# Tuning a minibinder against toxin CcdB

The target is toxin CcdB from Sphingomonadaceae: MPQFDVHRLARSSGLVVDCQSDLLSHIDSRFVVPLVRRGEAPPPARRLNPSFTIEGEEYVMLTQTAAAVRRSELGPVVGSMAHRSLDITSAIDVLIGGV

The starting minibinder: GKEKLKKAAKEVREAAEKSKTLEELVEKAKEIFEKYDLTVTEYKVPNPGNPGPVYILQFGPDNVSDDDDDDPTLVVTLSQDGDELTAVIVIVN

Folding the sequences together gives this model.
Amino acid sequence: MPQFDVHRLARSSGLVVDCQSDLLSHIDSRFVVPLVRRGEAPPPARRLNPSFTIEGEEYVMLTQTAAAVRRSELGPVVGSMAHRSLDITSAIDVLIGGV
Amino acid sequence: GKEKLKKAAKEVREAAEKSKTLEELVEKAKEIFEKYDLTVTEYKVPNPGNPGPVYILQFGPDNVSDDDDDDPTLVVTLSQDGDELTAVIVIVN
């Protein structure tokens, strides 16, 4: 499972970005962050909540709602945010380190 | 500045330890913000790993601020994982 792939959840229409390091792909859990449509999200907090375009729709990364899910909860890959890896890791750093 | 936000955050964390339900915690958190004169907006979002709701209480009284670089945002995320109530609190500039 490549890091920063965007998955649809197996039992819903929700999207998550898989932030788990490729070095930890043997673990059954994945560290994921929800992507919520812009119109359904809180106002983005600076650096915490970057936005992405996925399949022509704007999504907000709700970093503060990050969760661990089992691999079986992840459905099909619908895209990759690897090209935005610095924005994603910076947002996670805000959550963890308060930078 | 941030001193007021830090005090509110501490009280919310304490409320999470004492509350029995997520709804009780959300109500206590709103009371705490009101005590500190912090006008918060509540958002209810889905939880990807759990069908239960996640509540986000967000204070940005300076969203229309005259001083953008000094106006921190308080983001309080309240959730339940099994029997455990969690408060994730972030102060961003």

However plausible they look, all structures and binding effects here are computed, not measured.

## The binder's strands and their surroundings

The first candidate changes binder glycine 49 to serine and glutamine 58 to asparagine, and predicted affinity is lower. Gly49 only grazes target Val69 and Glu73, while Gln58 hydrogen-bonds to the backbone of target Pro43. The shorter asparagine may not reach, but the candidate has no reliable pose, and either mutation could be responsible.

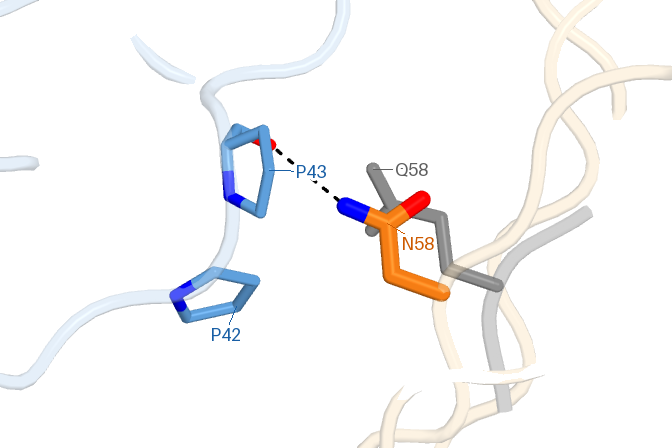
Glutamine 58 to asparagine, with the old side chain gray, the new one orange, and target Pro42 and Pro43 blue. Only one of the repeated predictions is pictured each time, with dashes for its possible hydrogen bonds; the description keeps to bonds found in a majority of the models.

Changing valine 92 to alanine is disfavored by the calculation. The valine lightly touches target Ala45, Arg46, Leu48 and Val94, and with alanine the binder's placement becomes uncertain. Even glancing hydrophobic cover may be useful here.

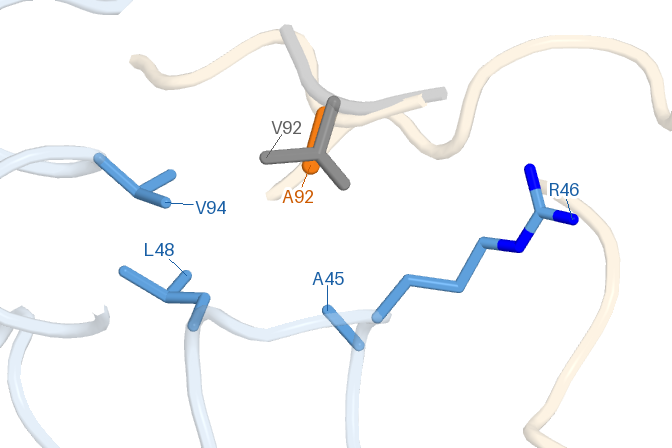
Valine 92 to alanine, with target Ala45, Arg46, Leu48 and Val94.

Mutating valine 45 to leucine is predicted to strengthen binding, making this the running best. On the first strand, valine packs against target Leu62, whereas the longer leucine brushes Glu40, Pro42 and Leu62. The benefit may be indirect: binder Val54 now rests on target Thr65, and binder Asp69 forms a salt bridge with target Arg46.

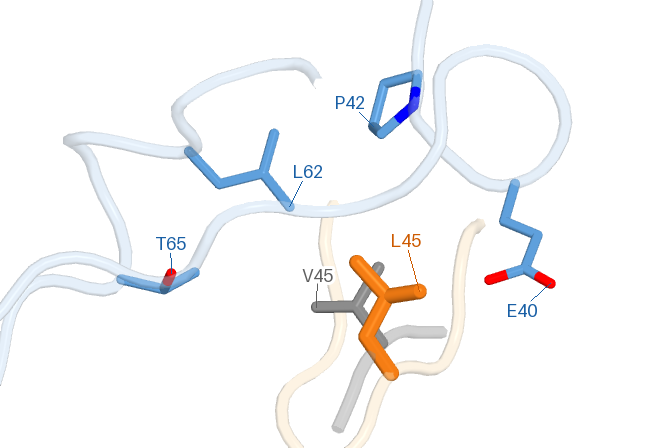
Valine 45 to leucine, with target Glu40, Pro42, Leu62 and Thr65.

Changing lysine 6 to tyrosine leaves predicted affinity about the same, so lysine stays. Neither side chain holds a target contact from this helix. Elsewhere, binder Ile56 gains packing on target Thr65, while the Asp69 salt bridge disappears.

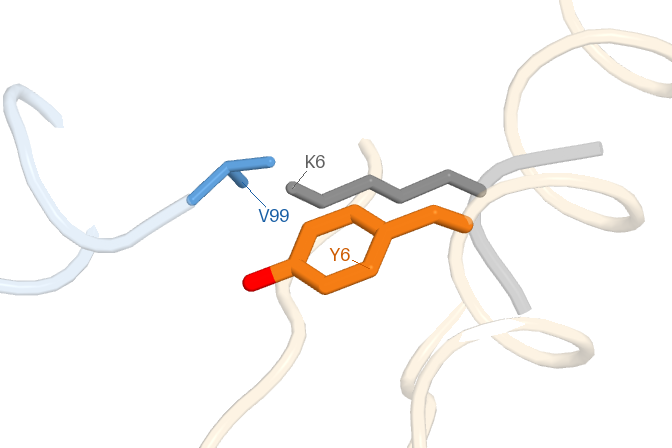
Lysine 6 to tyrosine, with target Val99.

Together, glycine 49 to tyrosine and valine 75 to tryptophan are strongly disfavored by the calculation. Val75, on the third strand, normally sits against target Leu48 and Gln64, where tryptophan may be too bulky. No dependable pose emerges, and the tyrosine's effect in the loop cannot be separated out.

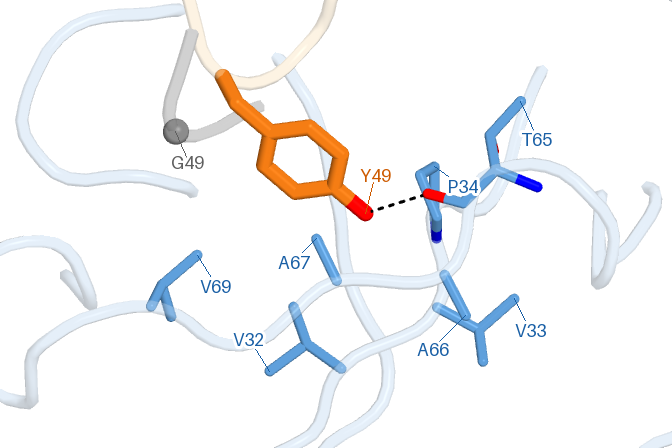
Glycine 49 to tyrosine, with target residues including Val32, Pro34, Ala67 and Val69.

Switching leucine 45 to isoleucine lowers predicted affinity. Isoleucine exchanges leucine's light contacts for packing on target Leu62, but binder Val54 loses target Thr65 and binder Ile56 loses target Gln64. Like the original valine, isoleucine branches next to the backbone, which may seat the neighboring strand less well.

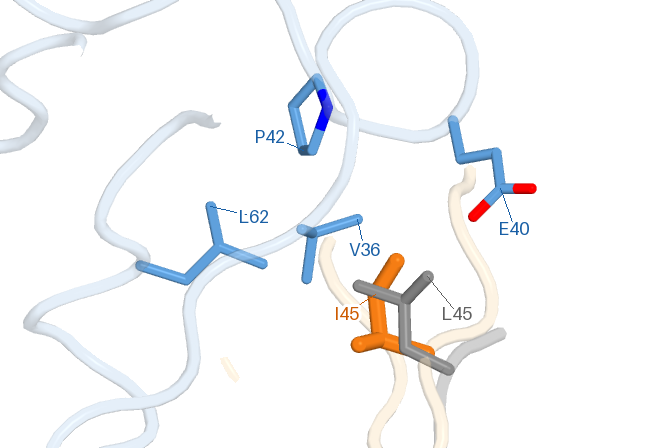
Leucine 45 to isoleucine, with target Val36, Glu40, Pro42 and Leu62.

Changing valine 75 to alanine is predicted to weaken binding greatly. The binder no longer settles convincingly on the target, plausibly because a lone methyl group cannot fill the space valine occupies against target Leu48 and Gln64.

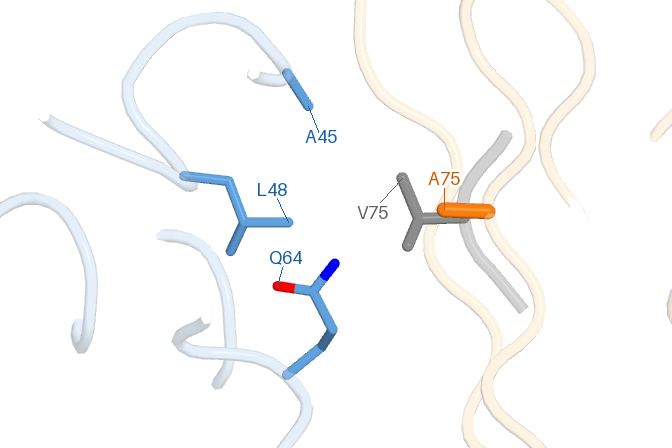
Valine 75 to alanine, with target Ala45, Leu48 and Gln64.

## The acidic loop near target Arg46

The candidate combining aspartate 62 to glutamate and aspartate 69 to proline is favored by the calculation, and both mutations join Leu45 in the running best. Asp62 grazes target Pro43 and Asp69 pairs with target Arg46, yet neither replacement keeps a steady contact. Binder Ile56 does gain packing on target Thr65. Proline may stiffen the loop, but neither mutation can be credited alone.

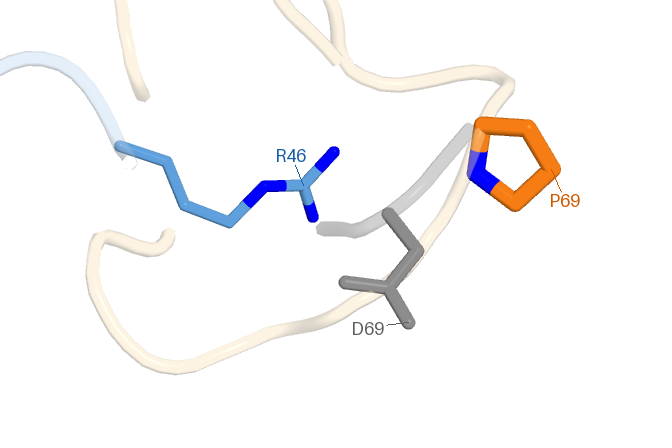
Aspartate 69 to proline, with target Arg46.

With valine 64 to tyrosine, predicted affinity is essentially unchanged, and the mutation is not kept. Valine has no lasting target contact, while tyrosine lies against target Arg46. Aromatic rings often pair well with arginine, but this contact brings no evident benefit.

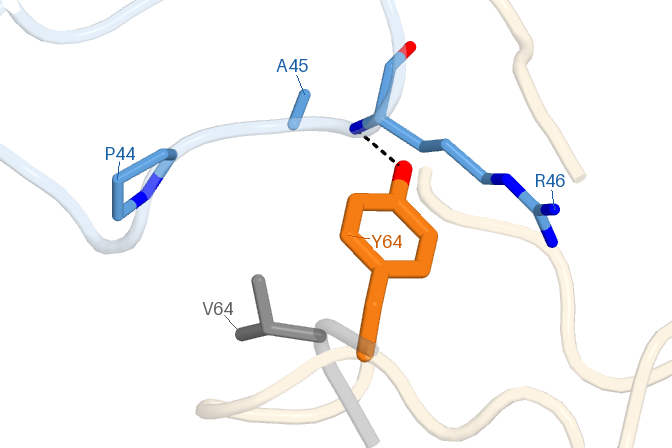
Valine 64 to tyrosine, with target Pro44, Ala45 and Arg46.

## The sheet facing target Pro43 and Leu48

Mutating glutamine 58 to proline gives far lower predicted affinity. Proline cannot donate glutamine's hydrogen bond to the backbone of target Pro43, and it tends to disrupt strands. Either could explain why no trustworthy pose appears.

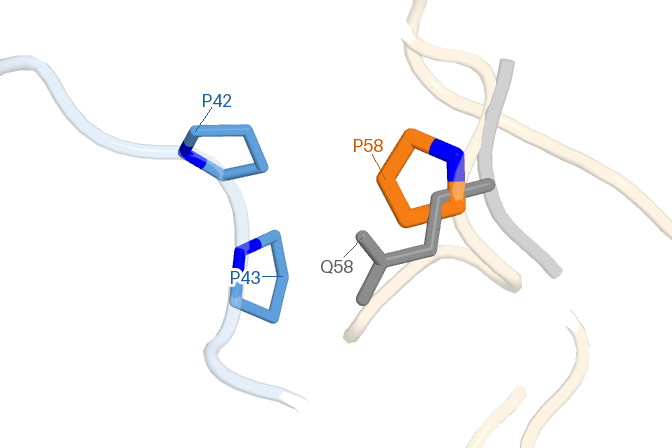
Glutamine 58 to proline, with target Pro42 and Pro43.

Glutamine 58 to valine is also heavily disfavored by the calculation, again with an uncertain pose. Valine suits strands, but its side chain cannot hydrogen-bond to target Pro43. Taken with the proline and asparagine candidates, this suggests that the position needs both glutamine's amide and its reach.

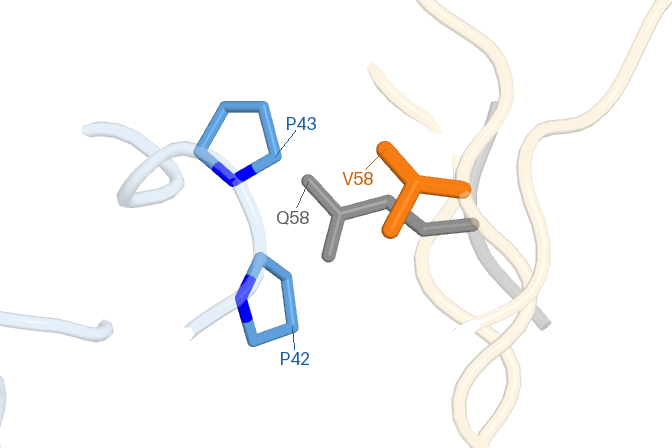
Glutamine 58 to valine, with target Pro42 and Pro43.

Changing valine 90 to leucine is predicted to weaken binding sharply. From the fourth strand, valine packs against target Leu48, and leucine reaches Leu95 as well. However, binder Val75 loses its own contact with Leu48, so the larger side chain may be displacing a more valuable neighbor.

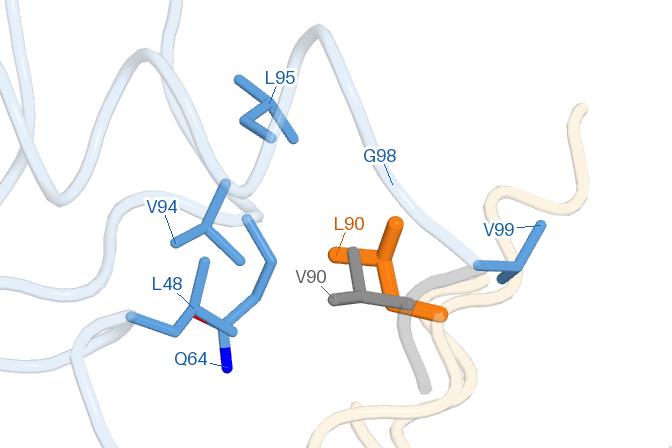
Valine 90 to leucine, with target residues including Leu48, Gln64 and Leu95.

Pairing valine 54 to serine with proline 61 to methionine makes predicted affinity much lower. In the running best, Val54 rests on target Thr65 and Pro61 skims target Pro43 and Pro44. Lost hydrophobic packing or a looser loop could be the cause, but the candidate has no reliable pose to inspect.

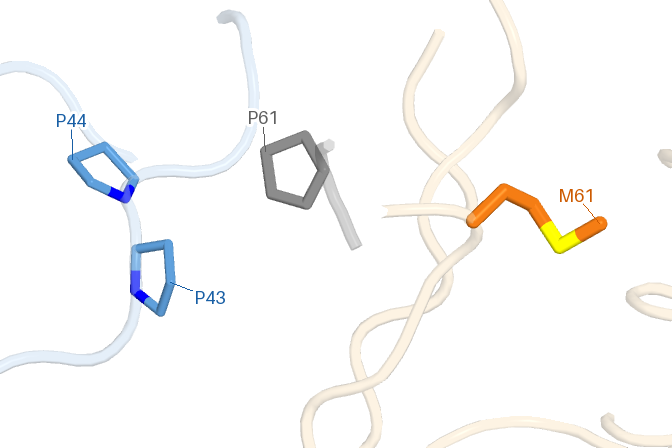
Proline 61 to methionine, laid onto the earlier design's pose, with target Pro43 and Pro44.

Valine 75 to leucine is strongly disfavored by the calculation. Leucine is still hydrophobic, yet valine's packing on target Leu48 and Gln64 gives way to an uncertain placement. Since alanine and the tryptophan-containing candidate also fare poorly, this site appears to select for valine's size and shape.

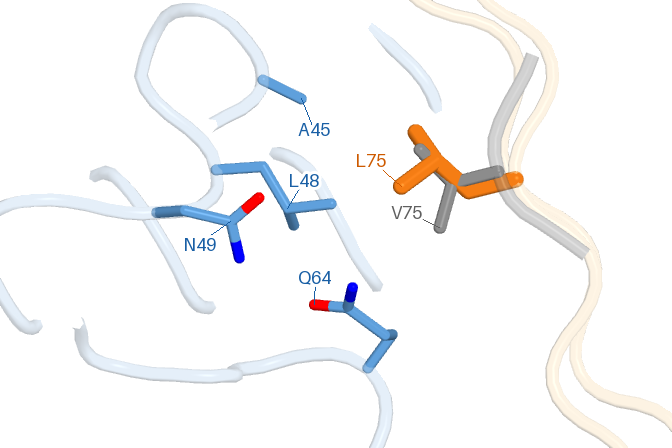
Valine 75 to leucine, with target Ala45, Leu48, Asn49 and Gln64.

Combining leucine 45 to isoleucine with threonine 77 to valine is predicted to weaken binding greatly. Leu45 grazes target Glu40 and Leu62, and Thr77 packs against target Gln64; their replacements cannot be placed with confidence. Isoleucine alone costs less in an earlier design, hinting that losing threonine's hydroxyl beside a polar glutamine adds to the penalty.

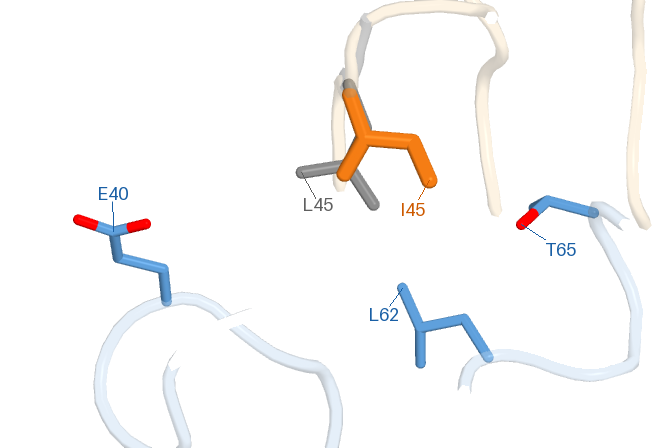
Leucine 45 to isoleucine, with target Glu40, Leu62 and Thr65.

## The loop near target Val69, and the periphery

Mutating glycine 49 to phenylalanine gives higher predicted affinity and a new running best. Where glycine only brushes target Val69 and Glu73, the ring packs against Leu9, Val16, Val32, Pro34, Ala67 and Val69. Binder Leu45 also gains packing on target Pro42, while binder Val54 and Ile56 lose target Thr65, and Ile56 loses Gln64. Covering this hydrophobic patch probably outweighs those losses. It also casts suspicion on the tryptophan in the earlier Tyr49 candidate, although tyrosine's hydroxyl might itself fit poorly.

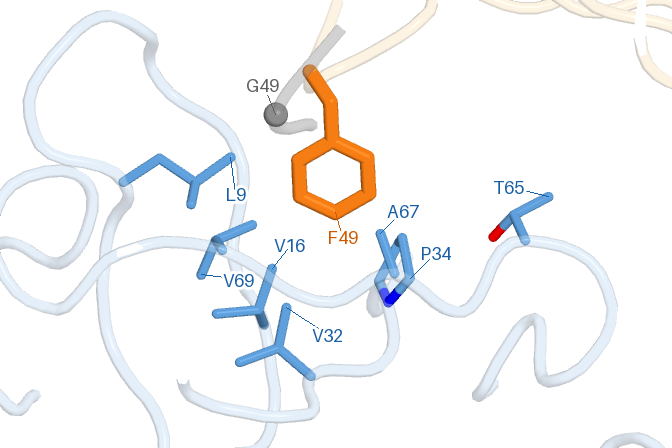
Glycine 49 to phenylalanine, with target Leu9, Val16, Val32, Pro34, Thr65, Ala67 and Val69.

Leucine 5 to methionine is neither favored nor disfavored by the calculation, so leucine stays. Neither side chain engages the target from this helix. A salt bridge between binder Asp66 and target Arg46 disappears without apparent cost.

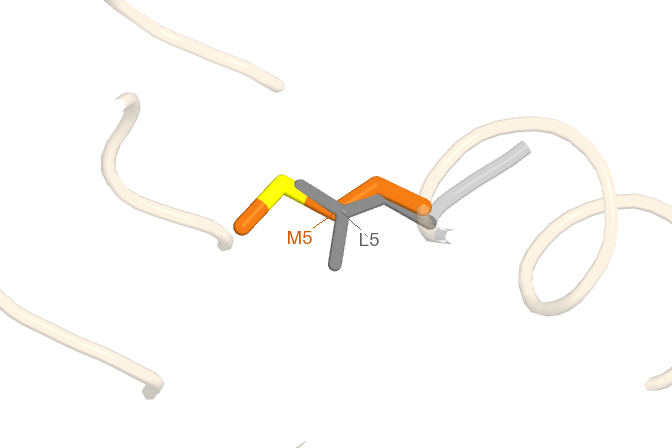
Leucine 5 to methionine, with no target residue close enough to draw.

Changing threonine 41 to serine leaves predicted affinity about level, and the running best stands. Both residues lack steady target contacts at this position on the first strand. The Asp66 salt bridge is lost again, which the local contacts do not explain.

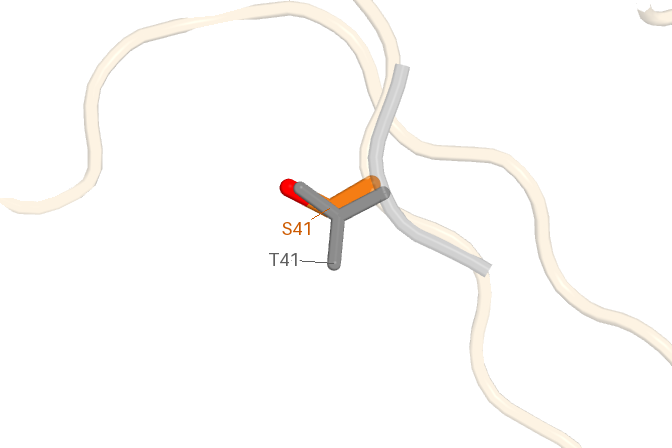
Threonine 41 to serine, with no target residue near enough to show.

## What CcdB wants from a binder

The best design overall carries Leu45, Phe49, Glu62 and Pro69. Its interface is modelled with confidence, and its predicted affinity is far higher than the starting design's.

Its sequence: GKEKLKKAAKEVREAAEKSKTLEELVEKAKEIFEKYDLTVTEYKLPNPFNPGPVYILQFGPENVSDDDPDDPTLVVTLSQDGDELTAVIVIVN

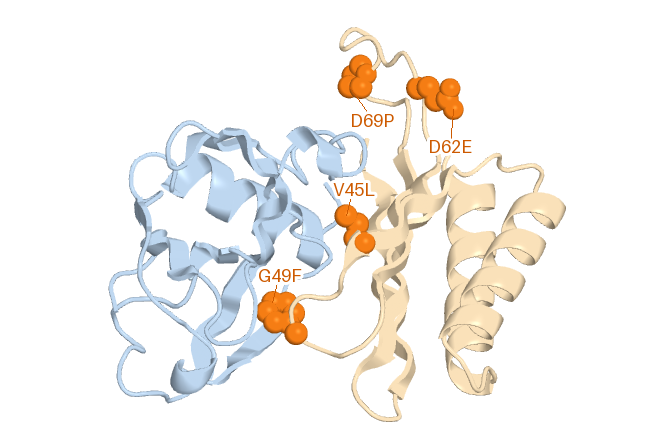
The final complex, with the target pale blue, the binder pale orange and the mutated side chains as orange spheres.

The predictions favor a closely fitted, mostly hydrophobic face. An aromatic ring at binder position 49 covers the target patch around Val32, Pro34 and Val69, with binder Pro48 also resting on Pro34. Binder Tyr43, Leu45 and Ile56 gather around target Pro42, and leucine is preferred to valine or isoleucine at 45. Compact valines at 75 and 90 suit target Leu48, while binder Val75 and Thr77 meet target Gln64.

Among polar contacts, the predictions favor keeping binder Gln58, whose amide reaches the backbone of target Pro43. Binder Asn93 adds a backbone hydrogen bond to target Arg47, though its importance is untested. Salt bridges to target Arg46 appear dispensable.

The mutations to avoid, by these predictions, are those that shrink Val75 or Val92, enlarge Val75 or Val90, or remove the hydrogen bond from Gln58. Added bulk seems to pay where hydrophobic target surface lies uncovered, and to cost where the sheet already fits.